Designing a minibinder against a molybdopterin-binding domain

A tryptophan on a helix, with a phenylalanine beside it and a tyrosine in the following loop, marked this site on an Actinomycetota oxidoreductase molybdopterin-binding domain-containing protein. The binder was a helical design of 82 residues. All structures and binding outcomes here were computer predictions, not measurements.

Target: MVFNVESSVPDVKEKDWRLVINGRVKNPVDLSIEQLKSDFRQESVETNILCLRGVRIKGHWSGVALKKILEVVQVRRDANWIRVKAYSDYAEPVRFDDAKQDSVIVAHSLDGETIPKKQGGLLRLVVPEKYAYKSVKWINELNVLAERPDGFWEKKGYPYKDQSNSA

Starting binder: NETEEERKKKLRIAFKVFNEEPNDQHVVDVVPDDLYLLLTEEQRKEFDERSEIGDEAFDNNNQEVYSEFMEYVIKLVEEVLQ

In silico complex, binder last:
Amino acid sequence: MVFNVESSVPDVKEKDWRLVINGRVKNPVDLSIEQLKSDFRQESVETNILCLRGVRIKGHWSGVALKKILEVVQVRRDANWIRVKAYSDYAEPVRFDDAKQDSVIVAHSLDGETIPKKQGGLLRLVVPEKYAYKSVKWINELNVLAERPDGFWEKKGYPYKDQSNSA
Amino acid sequence: NETEEERKKKLRIAFKVFNEEPNDQHVVDVVPDDLYLLLTEEQRKEFDERSEIGDEAFDNNNQEVYSEFMEYVIKLVEEVLQ
Repeated sequence: MVFNVESSVPDVKEKDWRLVINGRVKNPVDLSIEQLKSDFRQESVETNILCLRGVRIKGHWSGVALKKILEVVQVRRDANWIRVKAYSDYAEPVRFDDAKQDSVIVAHSLDGETIPKKQGGLLRLVVPEKYAYKSVKWINELNVLAERPDGFWEKKGYPYKDQSNSA
Repeated sequence: NETEEERKKKLRIAFKVFNEEPNDQHVVDVVPDDLYLLLTEEQRKEFDERSEIGDEAFDNNNQEVYSEFMEYVIKLVEEVLQ
């Protein structure tokens, strides 16, 4: 089997990278990596190498607390879910209550340097308390929703244990 | 909380999807993550060393070394799922 290193990883330079926040918000935004680094308080999260899905690399992830971005866009009262989308068709649901945790960041750096391509450079979500597929790599869009969207893996029959169908 | 059989079920599904799209990096990532939960401490030590080499190879566009790592992952999945 041939394994292609020129895979689905986006070929997008730092100056061209966008993160769009839209949906059930009052003030949708379109942020560059430069804006994420300069316009928000920077936070760090240390993850263990215990292989919590997509964060196997032990280190300090640095970026912007997702809850601070959600404050800027002024999410509406009926916001219950966020569809976290990559620069591809890959997307996963994150419960809004989970997204508000202090430990959830939109990360642009690992150990003070640009995140390696394989590990989600230039921008990823880090959700330390959930399965790694919720720490979406190469993120491009956060779509705030009232209803739970379908995730990529659950459409493939992959079981989601922490995604109970509670209202 | 997850039993070993539940972890194997997840790995079987991830591996099936991987075989359909072996170059989608969102898909590829889940296979080694689910595999890792089923490894012994000694297997994890080797896996961590080899995955560091494989990730560096990916980032440096070294297809030969990356392919060697992925073949190791596939063989290890097959051993675990026997």

Each candidate added mutations to the baseline, the best binder up to that point.

The model suggested that E2A with N23E lowered affinity. Binder E2 had only grazed the target, while loop residue N23 had hydrogen bonded to the backbone of target N4. Glutamate reached target S7 and S8 but lost that bond, plausibly because it lacks an amide donor, though E2A may have contributed.

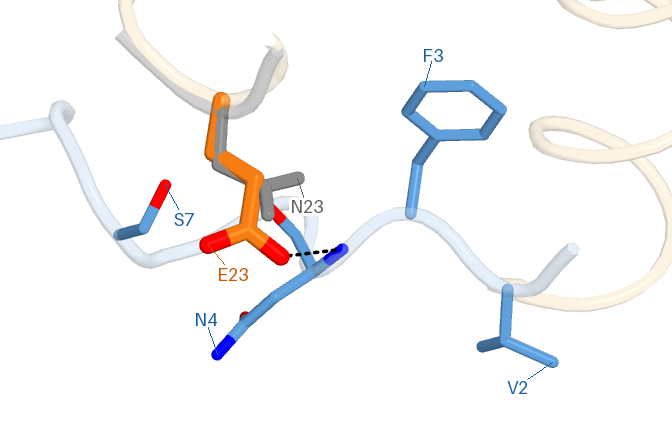
N23E beside target N4 and S7, with the old side chain gray, the new one orange and target residues blue. In every panel, a dashed line is a polar contact in that particular model; the description keeps to bonds found in a majority of the models.

V17Q with Q63Y sharply weakened predicted binding and left no reliable pose. V17 in helix 1 had rested against target W153 and K156, and Q63 in helix 4 against target V5. A polar amide may have suited the tryptophan poorly, but neither mutation was tested alone.

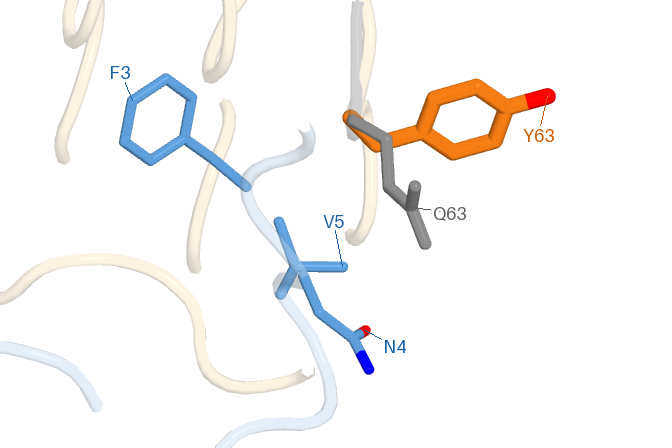
Q63Y overlaid on the earlier pose, near target F3, N4 and V5.

With L37E and F47Q, the modelled interaction was badly undermined, and again no dependable pose emerged. Neither L37 in helix 2 nor F47 in helix 3 had steadily touched the target. Making two hydrophobic residues polar may instead have disturbed the binder's own packing.

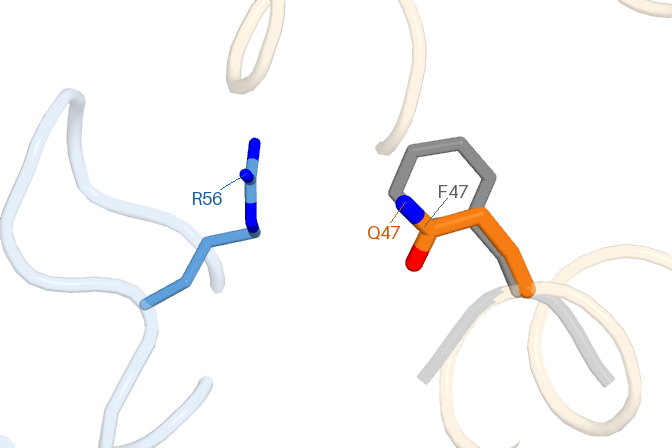
F47Q overlaid on the earlier pose, near target R56.

Q63R came out as affinity-preserving in the prediction. Arginine kept the contact with target V5 and added V2, so this position could accommodate a long, charged side chain. With no clear gain, the baseline stayed.

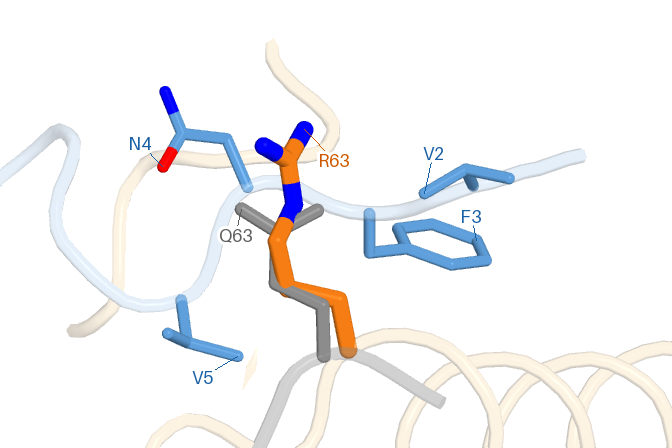
Q63R alongside target V2, F3, N4 and V5.

D55Q was likely a large setback. The helix 3 aspartate had lain against target K118 and hydrogen bonded to Q119. Glutamine touched target V55 instead, the pose shifted, and binder N23 lost its backbone partner. A short, negative side chain beside the lysine may have helped hold the binder in register.

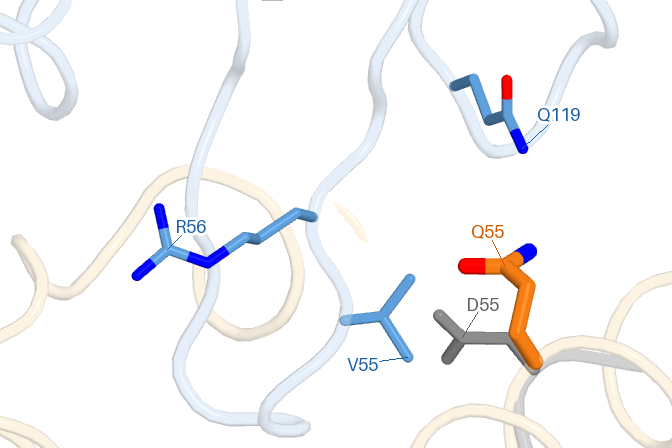
D55Q with the old binder overlaid on the new pose, near target V55, R56 and Q119.

The model suggested that F47E left affinity far lower, with no trustworthy pose. No direct contact explained this. Since both candidates that replaced F47 fared alike, the ring probably supported the binder's fold.

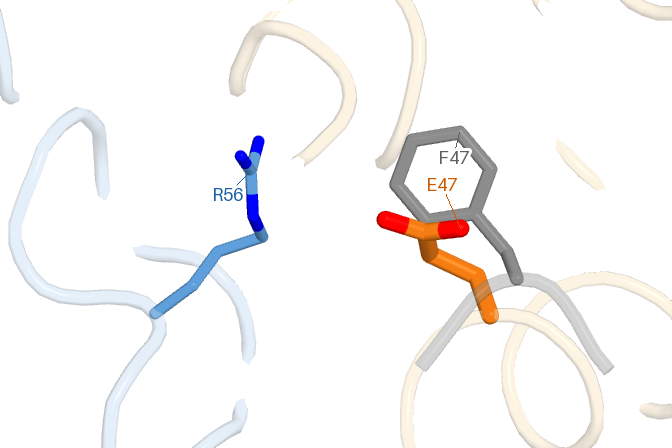
F47E overlaid on the earlier pose, near target R56.

F18Y with Q63M greatly weakened predicted affinity. In helix 1, tyrosine kept the phenylalanine's contact with target F3 but lost M1, and methionine at 63 let go of target V5. The harmless Q63R had also lost that M1 contact, so the added hydroxyl or the looser hold on V5 seemed likelier causes.

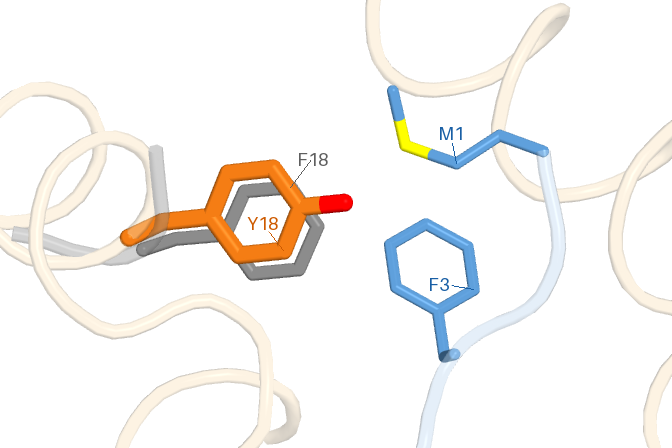
F18Y next to target M1 and F3.

With H26I, the computed interaction was severely undermined and no convincing pose remained. The helix 2 histidine had nestled against target Y90 and W138 and hydrogen bonded to the K137 backbone. Branched isoleucine was presumably a poor substitute for a flat, polar ring among these aromatics.

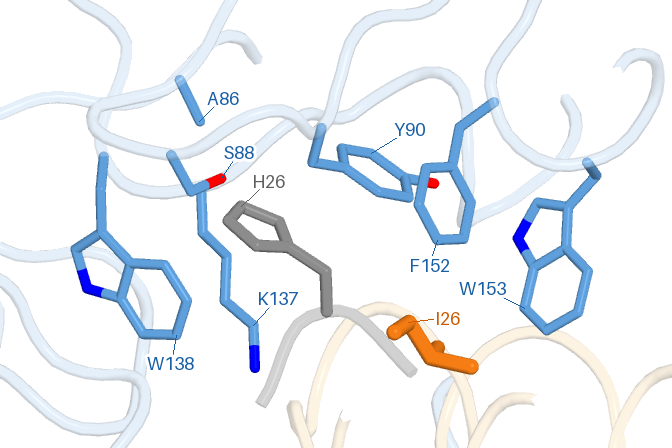
H26I among target Y90, K137 and W138.

V27G with D59E was predicted to lower affinity. V27 in helix 2 had covered target F152 and W153, whereas glycine scarcely reached W153. D59 in helix 3 had hydrogen bonded to the backbone of target K117 and K118, and the longer glutamate turned to Q119. Either loss could have been responsible.

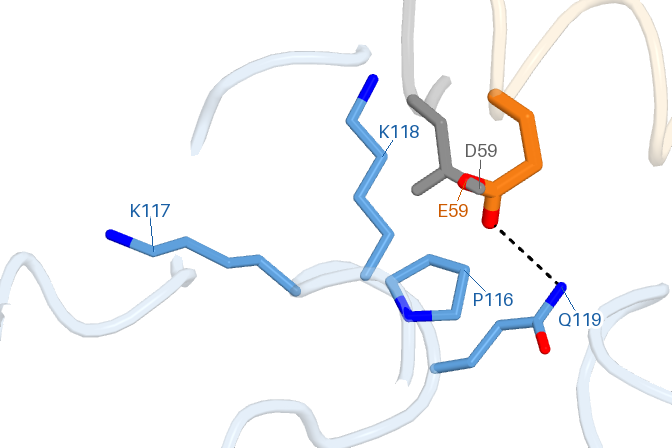
D59E near target K117, K118 and Q119.

K10M was likely a wash and was not kept. Methionine lay against target Y158 and P159 just as the helix 1 lysine had, suggesting that the chain mattered more than the charge. Binder H26 also lost its bond to the K137 backbone at no apparent cost.

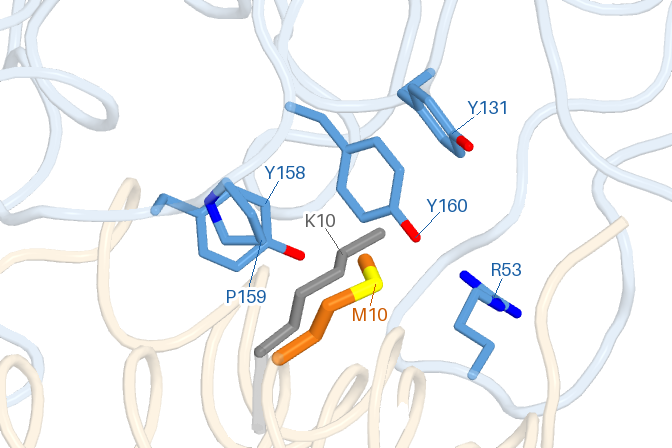
K10M beside target Y158 and P159.

The model suggested that I13M with V30T reduced affinity substantially. In helix 1, methionine kept target G157 and Y158 and added P159. In helix 2, threonine stayed against target W153 and Y158 and gained a hydrogen bond to W153. These additions did not explain the decline, though a hydroxyl may have been costly to bury between rings.

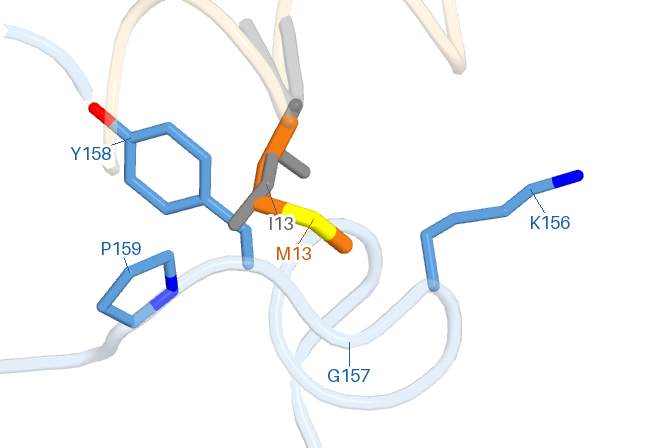
I13M along target G157, Y158 and P159.

D24N with V30M improved predicted affinity, and both mutations entered the baseline. Loop position 24 merely traded a glancing contact with target S8 for one with F152. Methionine at 30 kept target W153 and Y158 and also reached Y133. A longer, flexible hydrophobic chain plausibly filled this aromatic patch better, although its effect was never separated from D24N.

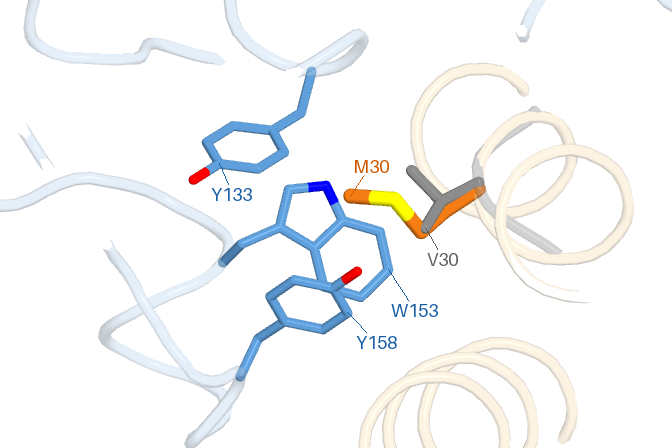
V30M among target Y133, W153 and Y158.

With V27Y and F69Y, the modelled interaction was undermined. Tyrosine at 27 still touched target F152 and W153, and position 69 in helix 4 remained off the interface. However, binder E21 lost a salt bridge to target K156, and binder Q25 a hydrogen bond to K118. Added bulk at either position may have nudged the binder.

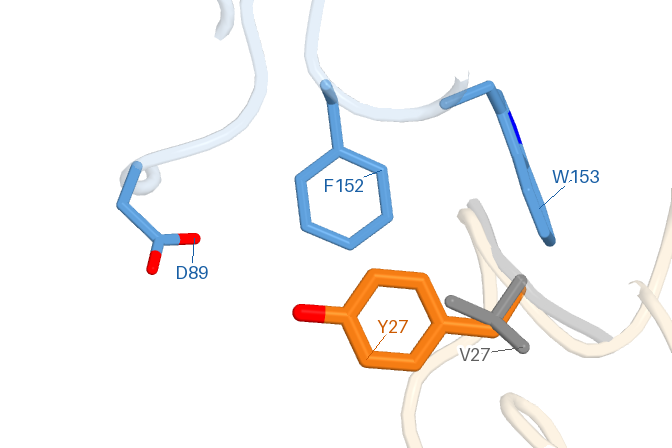
V27Y against target F152 and W153.

N23Y with H26I was computed to be strongly affinity-lowering. Tyrosine gave up the bond to target N4 for a backbone-mediated one to S7. Isoleucine touched target Y90 and W138 but not K137, and binder Q25 lost its bond to K118. H26I had already done poorly alone, so the cost of N23Y was unclear.

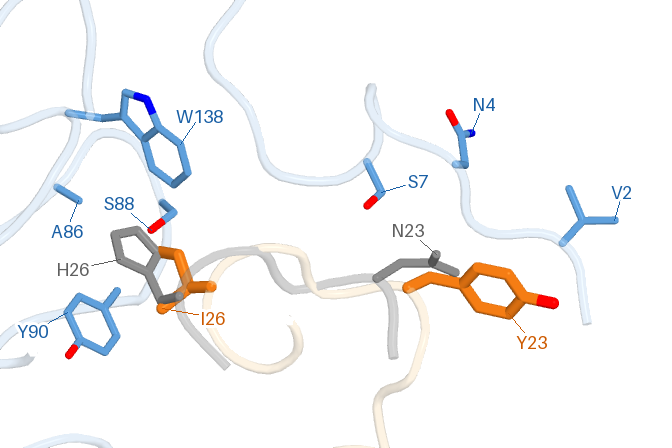
H26I and N23Y near target N4, S7, Y90 and W138.

E71D likely made little difference to binding, and the baseline stood. The helix 4 glutamate had hydrogen bonded to the backbone of target M1, while the shorter aspartate only brushed M1 and F3. That bond seemed dispensable, or was offset by a new one from binder Q63 to the target V5 backbone.

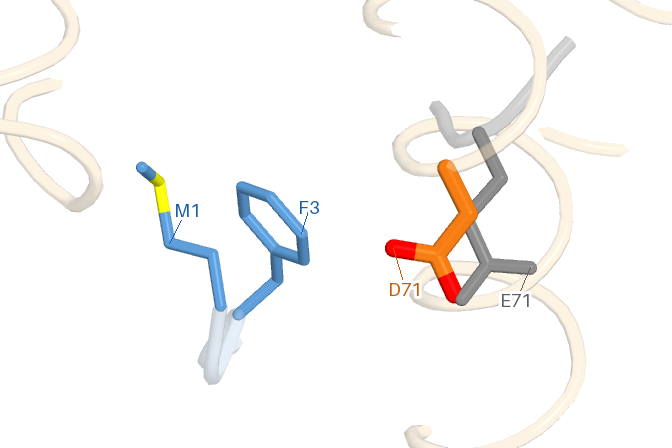
E71D near target M1 and F3.

The model suggested that P32E raised affinity, and it was carried forward. The helix 2 proline had leaned on target R53. Glutamate only skimmed target K118, while binder A14 regained contact with W153. These small changes hardly explained the gain, but removing proline may have eased the helix, and a negative charge may have suited the basic surroundings.

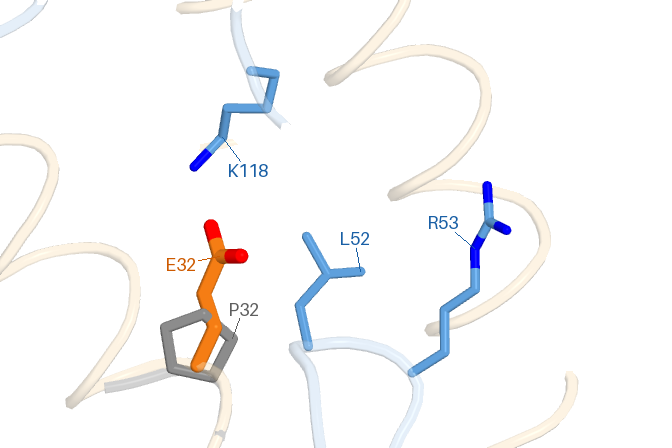
P32E near target L52, R53 and K118.

That candidate, carrying D24N, V30M and P32E, was the best overall. It had a confidently modelled interface and far better predicted binding than the start.

Final binder: NETEEERKKKLRIAFKVFNEEPNNQHVVDMVEDDLYLLLTEEQRKEFDERSEIGDEAFDNNNQEVYSEFMEYVIKLVEEVLQ

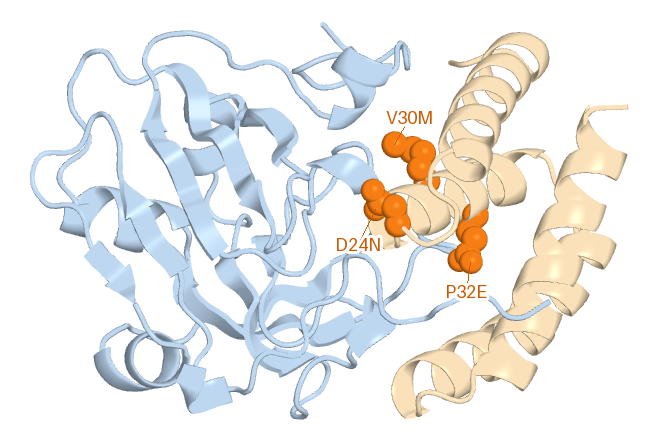
The final complex, with the target pale blue, the binder pale orange and the mutated side chains as orange spheres.

The predictions favored hydrophobic side chains over the target's Y133, F152, W153 and Y158: isoleucine at binder position 13, valine at 17 and 27, and methionine at 30. Binder F18, F58, Y66, M70 and I74 covered the target's N-terminal F3 and V5. Histidine at 26 suited target Y90 and W138, and asparagine at 23 suited the N4 backbone.

Around the target's lysines, the best design used acids, with E21 at K156, D29 at K118 and K137, D55 at K118, and D59 at the K117 and K118 backbone. Glutamate was preferred to proline at 32, while positions 10, 63 and 71 allowed some latitude. The clearest things to avoid were isoleucine at 26, glutamine at 55 and a charge in place of F47. Evidence against polar groups at 17 and 30, or glycine or tyrosine at 27, came only from paired mutations and was less certain.